Interviewer: What is the target?

Designer: A DUF6444 domain-containing protein from Actinomycetes, possibly just one domain of it. The site runs along a largely helical, hydrophobic stretch and the loop preceding it.

Interviewer: The target sequence is: MPKTPERRPSYDELASLVVRQMATIEAQRETIAKLEATVERLTARVAELERRQNRNSGNSSLPPSCGSASG

The starting design, a 92-residue minibinder, is: MSILKKINKKISKIFKKLKKILKKGGKKDEIKKNEKKLEKAKKFYKKRIKVLKKIKKKSKGYKKEIKILIKILKENVKTLSIIIKKFKKFRK

The two are predicted to dock like this:
């Protein structure tokens, strides 16, 4: 129970954890790619809607007086 | 290339180096260098999760897809934290 090999990981235990997580990341690759593509489409649609609601010209450039012009 | 694809490639490269070092019974200094790179990669995941939460909050539709992606990333952060803790115990 004190500091024995079972409490301190061995080289082999660490290698197994690393290999397992490498395999997990590889197995996730397709799912992550599909979900990220969906998020990118959402981000583009949200940006388009915000542009329309914010008079959309602000997205291309900011005039020097944009801070208080509309008072 | 997508942001998560880049982060996952970096993590896979770090893991490949760690696997090689571990098989050789390599030096603890080499392990520590790569452990710190894992910490940095974990921070990249956390940053991406924050961005996804903001996108989810602004989206009125597709919240489920964003939730699933966030859940996957949170699970990967948790596993990285466990691996990093075990590397720290190993070095003591």
């Amino acid at each position: 129970m004190p500091k024995t090999p079972e409490r301190r990981p061995s080289y082999d235990e660490l290698a197994s954890l690393v290999v397992r997580q490498m395999a997990t990341i590889e197995a996730q690759r397709e799912t992550i790619a599909k979900l990220e593509a969906t998020v990118e489409r959402l981000t583009a649609r949200v940006a388009e809607l915000e542009r329309r609601q914010n008079r959309n010209s602000g997205n291309s450039s900011l005039p020097p007086s944009c801070g208080s012009a509309s008072g | 290339m997508s942001i998560l694809k880049k982060i996952n490639k970096k993590i896979s490269k770090i893991f490949k180096k760690l696997k090689k070092i571990l098989k050789k019974g390599g030096k603890k200094d080499e392990i520590k260098k790569n452990e710190k790179k894992l910490e940095k990669a974990k921070k990249f995941y956390k940053k991406r999760i924050k961005v996804l939460k903001k996108i989810k909050k602004k989206s009125k539709g597709y919240k489920k897809e964003i939730k699933i992606l966030i859940k996957i990333l949170k699970e990967n952060v948790k596993t990285l934290s466990i691996i990093i803790k075990k590397f720290k115990k190993f070095r003591k």

How should we read the results?

Designer: All structures and binding effects here are computed, not measured. Each step mutates the reference, the best design so far. Mutated positions belong to the binder, and the residues they touch belong to the target. Mutations come in groups, so individual explanations are inferences.

Interviewer: Start with Leu4→Phe, Lys16→Ser and Tyr62→Arg.

Designer: Leu4 rests on target Ile32 and Glu36, Lys16 on Met22, and Tyr62 on Leu42. The step is predicted to be deleterious. Phe4 and Arg62 keep those partners, but Ser16 hardly reaches Met22, and binder Asn76 loses its hydrogen bond to Gln21. Thinner packing may contribute.

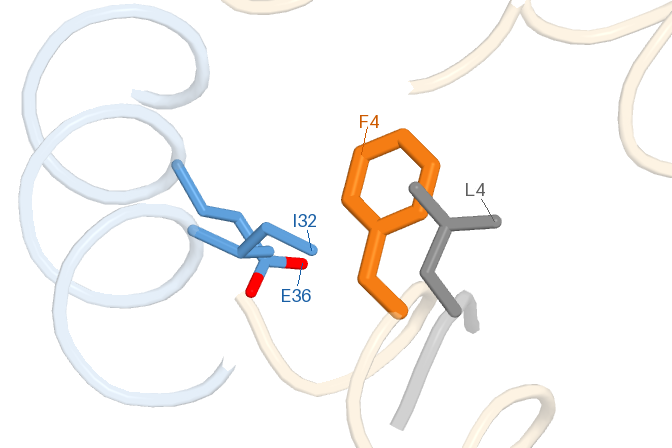
Leu4→Phe beside Ile32 and Glu36, with the old side chain gray, the new one orange and target residues blue. Here and below, any dashes link polar atoms that lie close in one sampled model; some don't hold up in repeat predictions, and the text doesn't count them.

Interviewer: What about Phe15→Tyr, Leu52→Met and Ile72→Phe?

Designer: Phe15 lies against target Val18, Gln21 and Met22, Leu52 against Val39, and Ile72 against Gln28 and Ile32. Together they are predicted to be deleterious. Tyr15 adds Ile25 and Phe72 adds Thr31 and Leu35, yet the Asn76 bond to Gln21 goes. The extra bulk may disturb the fit.

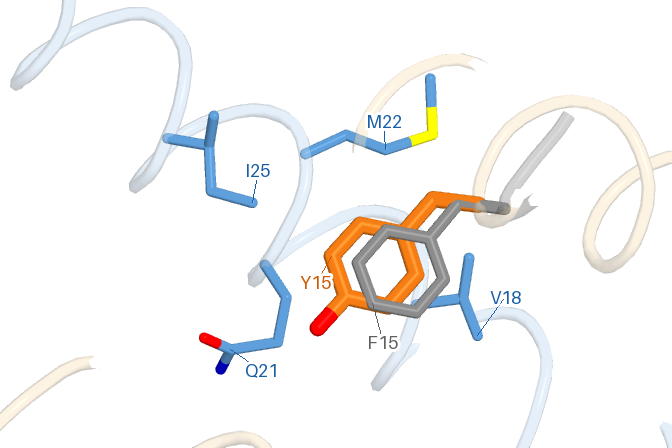
Phe15→Tyr with Val18, Gln21, Met22 and Ile25.

Interviewer: And Tyr45→Phe, Asn76→Pro and Ile83→Val?

Designer: Tyr45 grazes target Ile25, Asn76 hydrogen-bonds to Gln21 and Gln28, and Ile83 contacts Leu17 and Gln21. This is predicted to be strongly deleterious. Val83 keeps its partners, but Phe45 has no stable contact and Pro76 loses both bonds. Proline lacks a backbone NH and probably distorts the binder's third helix.

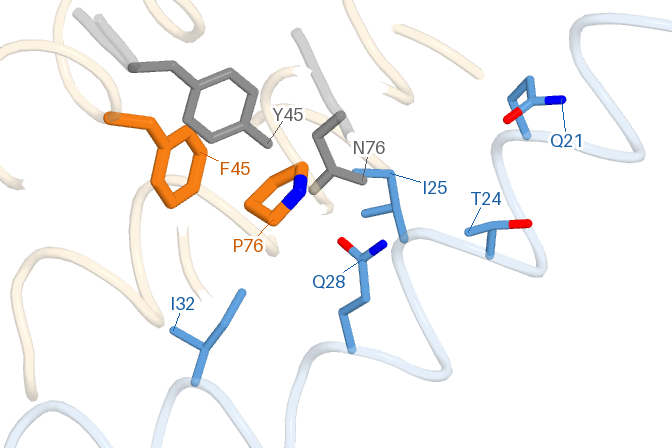
Asn76→Pro and Tyr45→Phe near Gln21, Ile25 and Gln28.

Interviewer: How do Leu22→Phe, Glu65→Pro and Phe90→Glu fare?

Designer: Leu22 meets target Tyr11, Leu14 and Ala15, and Glu65 meets Leu35 and Thr38. Phe90 covers Pro9, Tyr11 and Leu14, its backbone bonding to Arg8. The set is predicted to be strongly deleterious, with no reliable placement of the binder. A helical proline and a charge on a hydrophobic patch are both plausible causes.

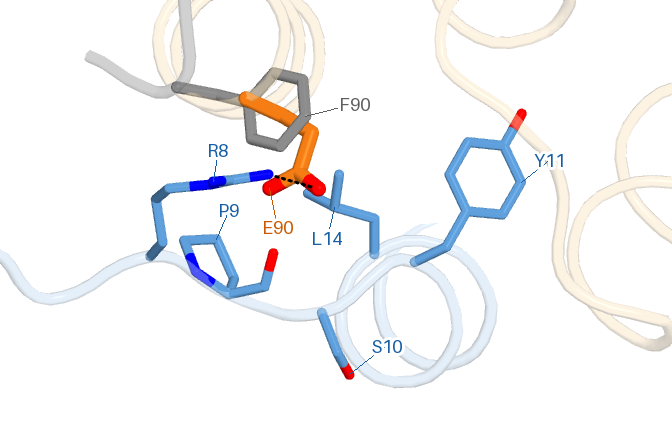
Phe90→Glu near Arg8, Pro9, Tyr11 and Leu14.

Interviewer: Take Ser2→Asp, Leu4→Tyr and Phe90→Ile.

Designer: Ser2 and the Leu4 backbone hydrogen-bond to target Glu36, while Phe90 covers the Pro9 patch. These changes are predicted to be strongly deleterious, leaving the binding arrangement uncertain. Asp2 might repel Glu36, and isoleucine may poorly replace a flat ring.

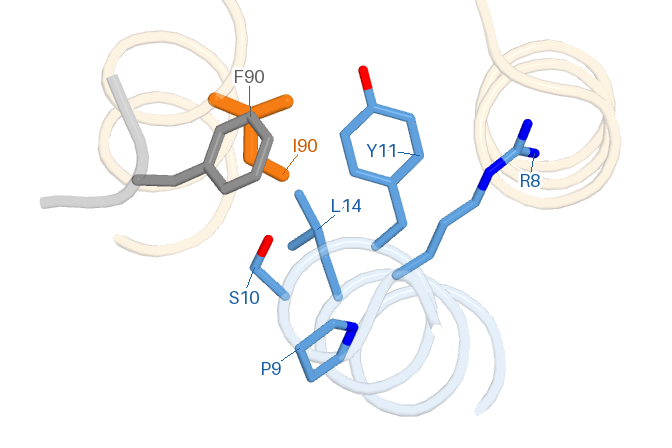
Phe90→Ile near Pro9, Tyr11 and Leu14.

Interviewer: What happens with Ser2→Asn, Leu22→Lys and Ile83→Phe?

Designer: Ser2 bonds to target Glu36, Leu22 sits by Tyr11, Leu14 and Ala15, and Ile83 by Leu17 and Gln21. The effect is predicted to be strongly deleterious, and no trustworthy complex emerges. Lysine may bring charge into a greasy patch, while Phe83 may crowd its neighbors.

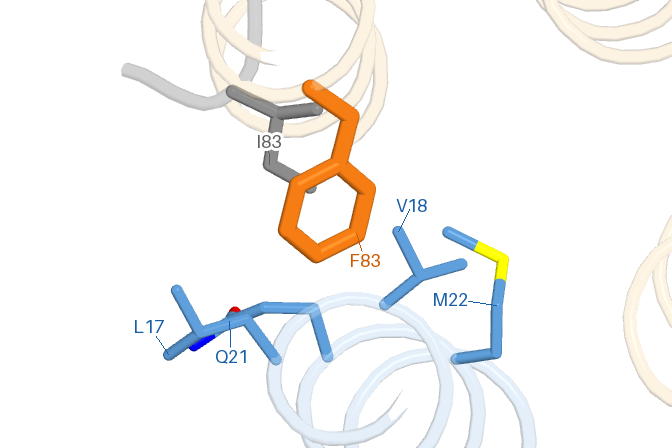
Ile83→Phe with Leu17, Val18, Gln21 and Met22.

Interviewer: Consider Ile3→Ala, Leu22→Phe and Ile55→Val.

Designer: Ile3 brushes target Glu36, Leu22 occupies the Tyr11 patch, and Ile55 touches Val39. The combination is predicted to be deleterious. Ala3 and Phe22 keep their predecessors' contacts, but Val55 leaves Val39 and only skims Leu42. Lost packing there, or an awkward fit for Phe22, could be responsible.

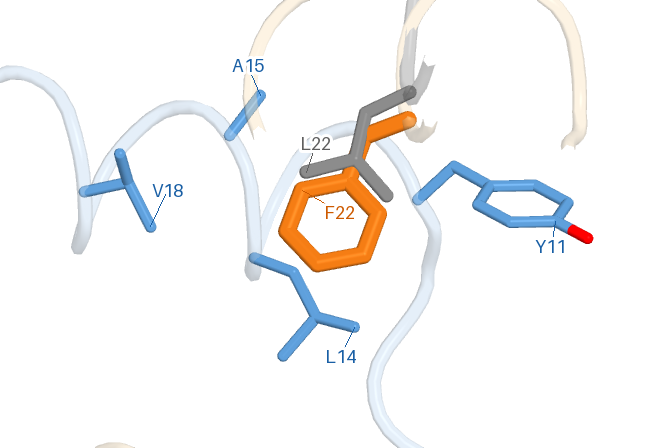
Leu22→Phe with Tyr11, Leu14, Ala15 and Val18.

Interviewer: And Ile11→Leu, Gly25→Ala and Lys92→Tyr?

Designer: Ile11 leans on target Ile25, while Gly25 and Lys92, both in loops, lightly touch Tyr11 and Arg8 respectively. The step is predicted to be strongly deleterious, with no dependable docking. The old contacts hardly explain that, though the turn may need glycine's flexibility.

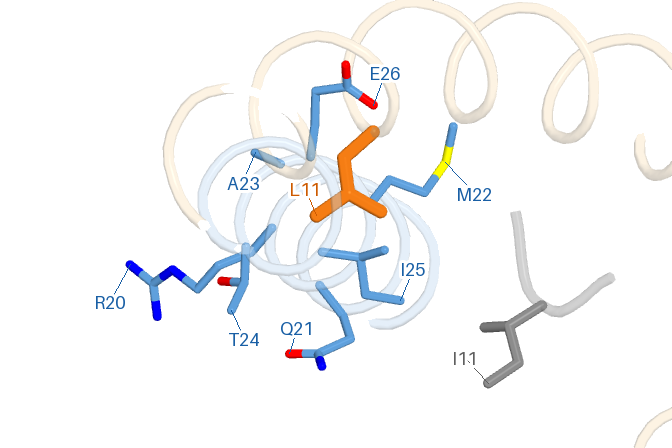
Ile11→Leu, overlaid on the reference's position, near Gln21, Met22 and Ile25.

Interviewer: What of Ser2→Thr, Tyr62→Val and Leu69→Lys?

Designer: Ser2 bonds to target Glu36, Tyr62 contacts Leu42, and Leu69 contacts Ile32 and Leu35. This group is predicted to be deleterious. Thr2 keeps its bond, Val62 adds Val39, and Lys69 gives up Ile32 while forming a salt bridge with Glu36. Binder Leu4 and Gly26 lose backbone bonds to Glu36 and Tyr11, which the new ion pair apparently cannot offset.

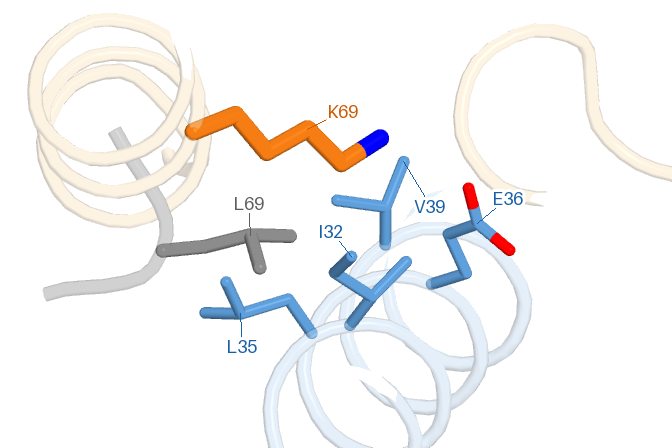
Leu69→Lys with Ile32, Leu35, Glu36 and Val39.

Interviewer: Now Ile68→Met, Lys86→Arg and Phe87→Tyr?

Designer: Ile68 touches target Leu35, Lys86 lies along Pro9 and Leu17, and Phe87 meets Leu14 and Val18. Although conservative, the mutations are predicted to be strongly deleterious, and the binder cannot be placed with confidence. Tyrosine's hydroxyl might suit that nonpolar surface poorly.

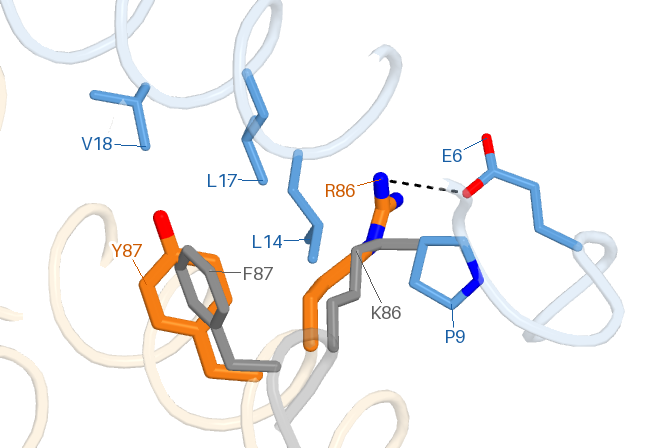
Lys86→Arg and Phe87→Tyr near Pro9, Leu14, Leu17 and Val18.

Interviewer: How about Ser12→Met, Glu65→Asp and Thr79→Gly?

Designer: Ser12 scarcely reaches target Met22 and Ile25, Glu65 contacts Leu35 and Thr38, and Thr79 contacts Gln21. The step is predicted to be beneficial, and all three mutations enter the reference. Met12 settles onto Met22 and Ile25, Asp65 keeps Leu35, and Gly79 only grazes Gln21. Methionine's long nonpolar side chain may outweigh the losses, which include the Asn76 bond to Gln21.

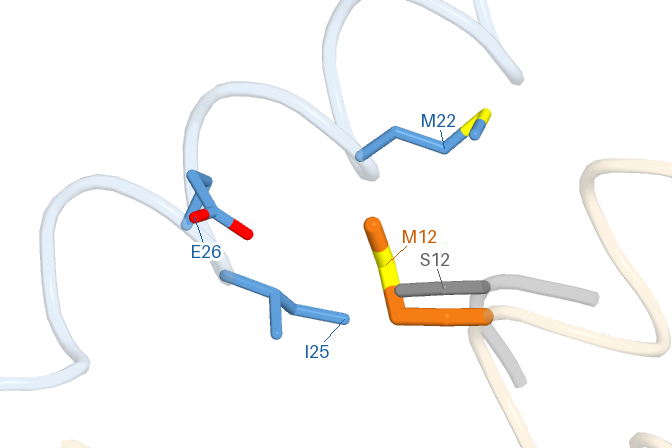
Ser12→Met with Met22, Ile25 and Glu26.

Interviewer: What about Phe15→Tyr, Tyr62→Leu and Leu69→Asp?

Designer: Phe15 contacts target Val18, Gln21 and Met22, Tyr62 now meets Thr38 and Leu42, and Leu69 meets Ile32 and Leu35. The result is predicted to be deleterious. Tyr15 again adds Ile25, Leu62 drops Thr38, and Asp69 trades Ile32 for Val39. Its negative charge sits near Glu36, so repulsion is plausible.

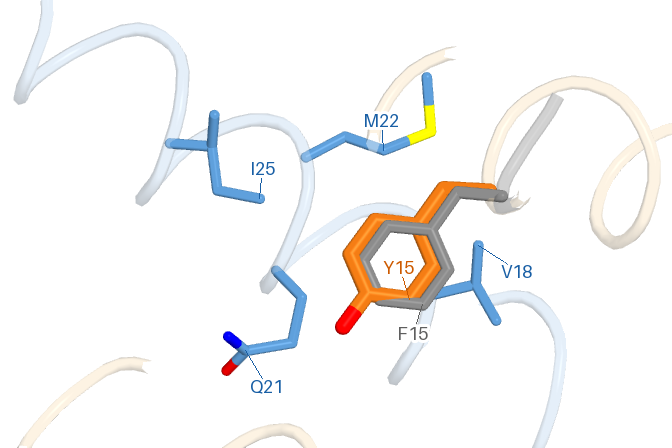
Phe15→Tyr beside Val18, Gln21, Met22 and Ile25.

Interviewer: And Ile55→Thr, Asp65→Glu and Lys86→Arg?

Designer: Ile55 now touches target Leu42, and Asp65 touches Leu35. Lys86 lies on Pro9 and Leu17 and pairs with Glu13. This is predicted to be neutral, so the reference stays. Thr55 makes only faint contact, Glu65 regains Thr38, and Arg86 keeps the packing without the salt bridge. Gains and losses may cancel, and arginine alone seems unlikely to explain the earlier result with Phe87→Tyr.

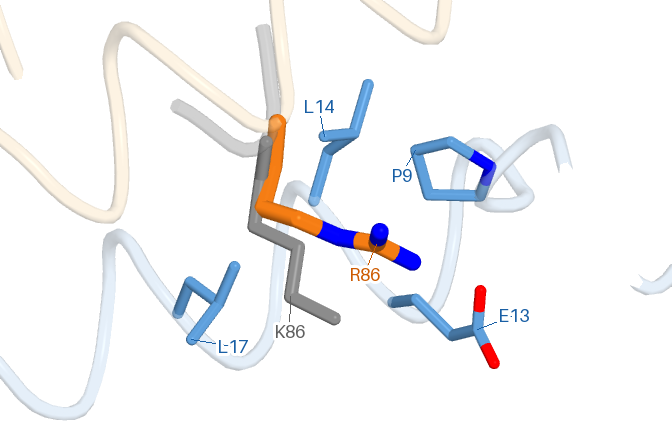
Lys86→Arg with Pro9, Glu13, Leu14 and Leu17.

Interviewer: Take Phe15→Tyr, Tyr45→Phe and Phe90→His.

Designer: Phe15 sits on the target's Val18 patch, Tyr45 brushes Ile25, and Phe90 covers Pro9, Tyr11 and Leu14. The set is predicted to be strongly deleterious. Tyr15 adds Ile25, Phe45 loses its light contact, and His90 keeps its partners while bonding to the Pro9 backbone. Contacts don't explain so large a drop, though histidine may be too polar there.

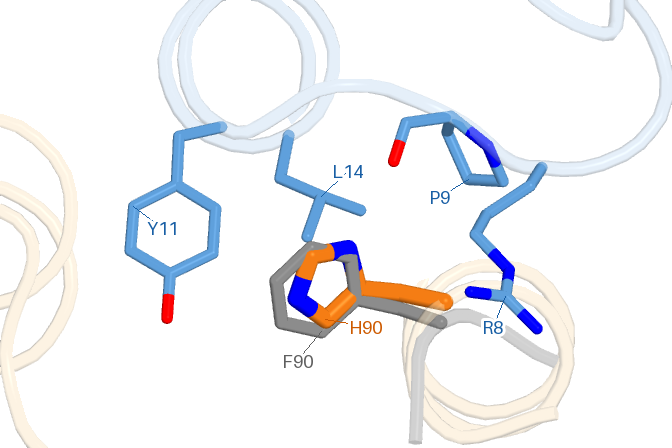
Phe90→His with Arg8, Pro9, Tyr11 and Leu14.

Interviewer: What comes of Ile55→Leu, Ile66→Val and Lys89→Ile?

Designer: Ile55 touches target Leu42, Ile66 skims Val39 and Leu42, and Lys89 rests on Pro9. These mutations are predicted to be beneficial and join the reference. Leu55 spans Val39, Leu42 and Val46, while Val66 and Ile89 keep the old contacts. Leucine's shape may fit that hydrophobic stretch better, and Ile89 offers Pro9 a nonpolar partner.

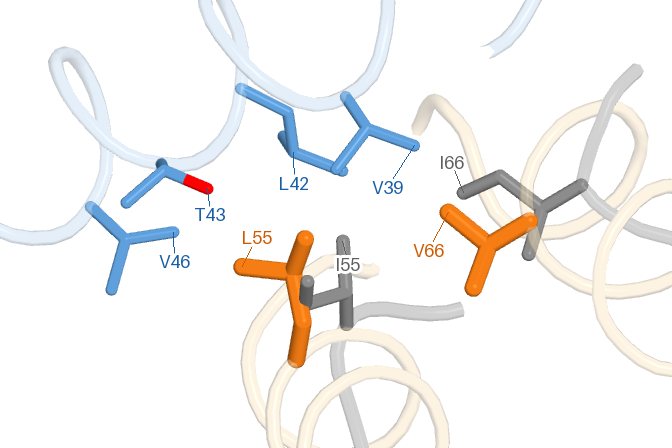
Ile55→Leu and Ile66→Val with Val39, Leu42, Thr43 and Val46.

Interviewer: And Ile68→Leu, Leu69→Phe and Lys86→Asn?

Designer: Ile68 and Leu69 both meet target Leu35, and Lys86 meets Pro9 and Leu17. The change is predicted to be neutral and is not kept. Leu68 and Asn86 retain those partners, while Phe69 also reaches Ile32, Glu36 and Val39. Binder Leu4 stops packing against Glu36, so the ring may merely redistribute contact.

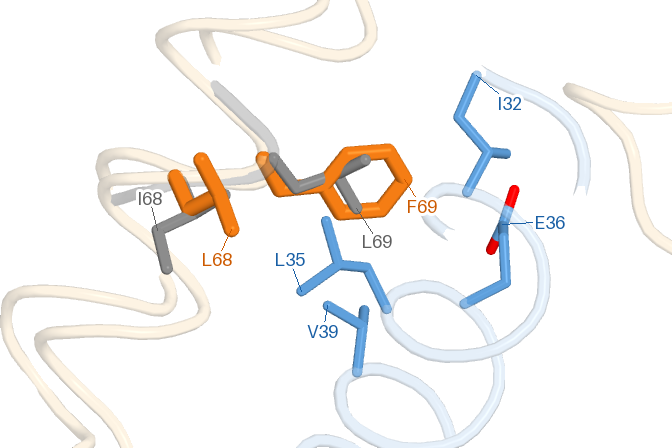
Leu69→Phe and Ile68→Leu with Ile32, Leu35, Glu36 and Val39.

Interviewer: How do Ser2→Thr, Leu4→Val and Ile83→Lys do?

Designer: Ser2 and Leu4 hold target Glu36, Leu4 also touches Ile32, and Ile83 contacts Leu17, Val18 and Gln21. The step is predicted to be strongly deleterious. The binder shifts, none of the new residues keeps a lasting contact, and binder Lys58 loses its salt bridge to Glu50. Burying a charge at position 83 may drive the movement.

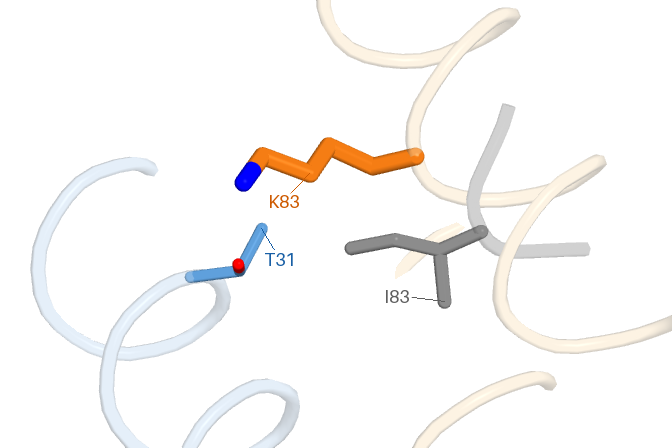
Ile83→Lys near Thr31, with the old binder overlaid on the variant's position.

Interviewer: Consider Lys19→Leu, Ile68→Leu and Leu69→Phe.

Designer: Lys19 lies on target Val19 and Met22, with Ile68 and Leu69 on Leu35. This combination is predicted to be neutral, leaving the reference unchanged. Leu19 contacts Ala15, Val18 and Val19, and Phe69 spreads as before. Binder Arg48 loses its salt bridge to Glu36 and Gly26 its bond to Tyr11, perhaps offsetting the added packing.

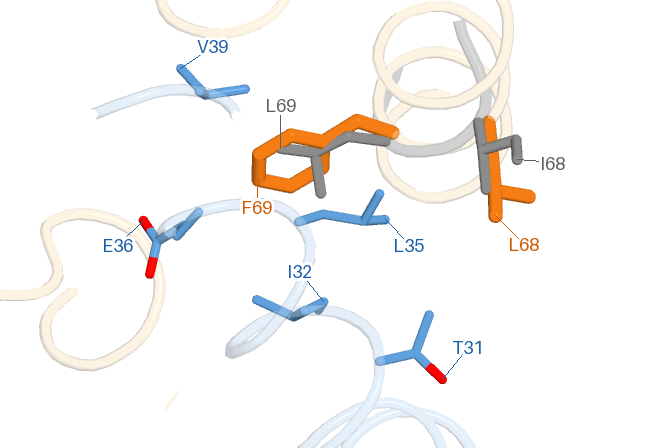
Leu69→Phe and Ile68→Leu near Thr31, Ile32, Leu35 and Val39.

Interviewer: What about Leu4→Ile, Met12→Thr and Phe15→Leu?

Designer: Leu4 contacts target Ile32 and Glu36, Met12 contacts Met22 and Ile25, and Phe15 the Val18 patch. The outcome is predicted to be neutral, so the reference stands. Ile4 and Leu15 preserve their contacts, while Thr12 hardly reaches its partners. Binder Ile11 regains Ile25, possibly compensating, so methionine is not clearly essential.

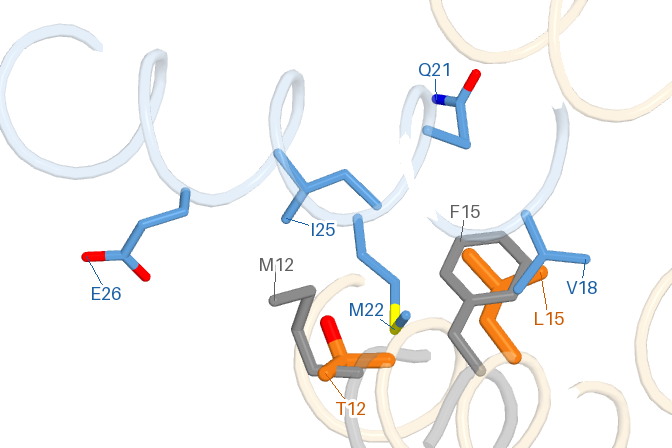
Phe15→Leu and Met12→Thr with Val18, Gln21, Met22 and Ile25.

Interviewer: Which design is best overall?

Designer: The one carrying Ser12→Met, Ile55→Leu, Glu65→Asp, Ile66→Val, Thr79→Gly and Lys89→Ile. It is predicted to improve on the start, with a confidently modelled interface.

Its sequence is: MSILKKINKKIMKIFKKLKKILKKGGKKDEIKKNEKKLEKAKKFYKKRIKVLKKLKKKSKGYKKDVKILIKILKENVKGLSIIIKKFKIFRK

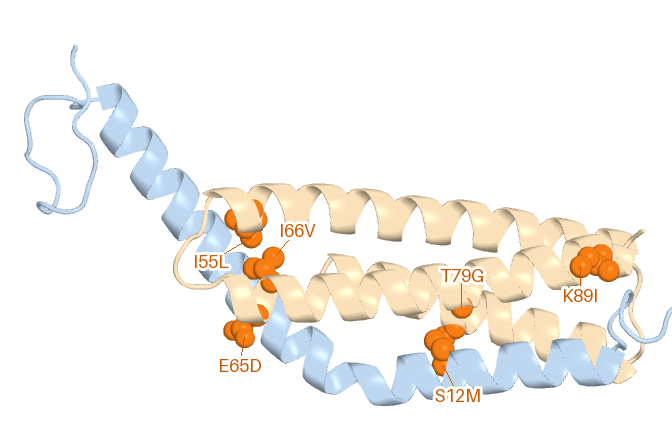
The final complex, with the target pale blue, the binder pale orange and side chains that differ from the start as orange spheres.

Interviewer: So what does this target want?

Designer: The predictions favor a long, well-fitted hydrophobic face. Binder Leu22, Ile83, Phe87 and Phe90 cover the target from Pro9 to Gln21, and every step that changes one of them is predicted to be deleterious. In the middle, phenylalanine or leucine at 15 meets Val18 and Met22, with Met12 alongside and Ile72 on Ile32. Farther along, position 69 suits leucine or phenylalanine against Leu35, Tyr62 covers Leu42, and Leu55 reaches from Val39 to Val46.

The favored polar contacts are Ser2, the Leu4 backbone and Arg48 with target Glu36, Asn76 with Gln28, Lys58 with Glu50, and the glycine turn with Tyr11. With the caution that no mutation is tested alone, the predictions argue against helical prolines, charges at 22, 69, 83 or 90, and tyrosine at 15 or 87. Added contacts seem to help only when the surrounding fit survives.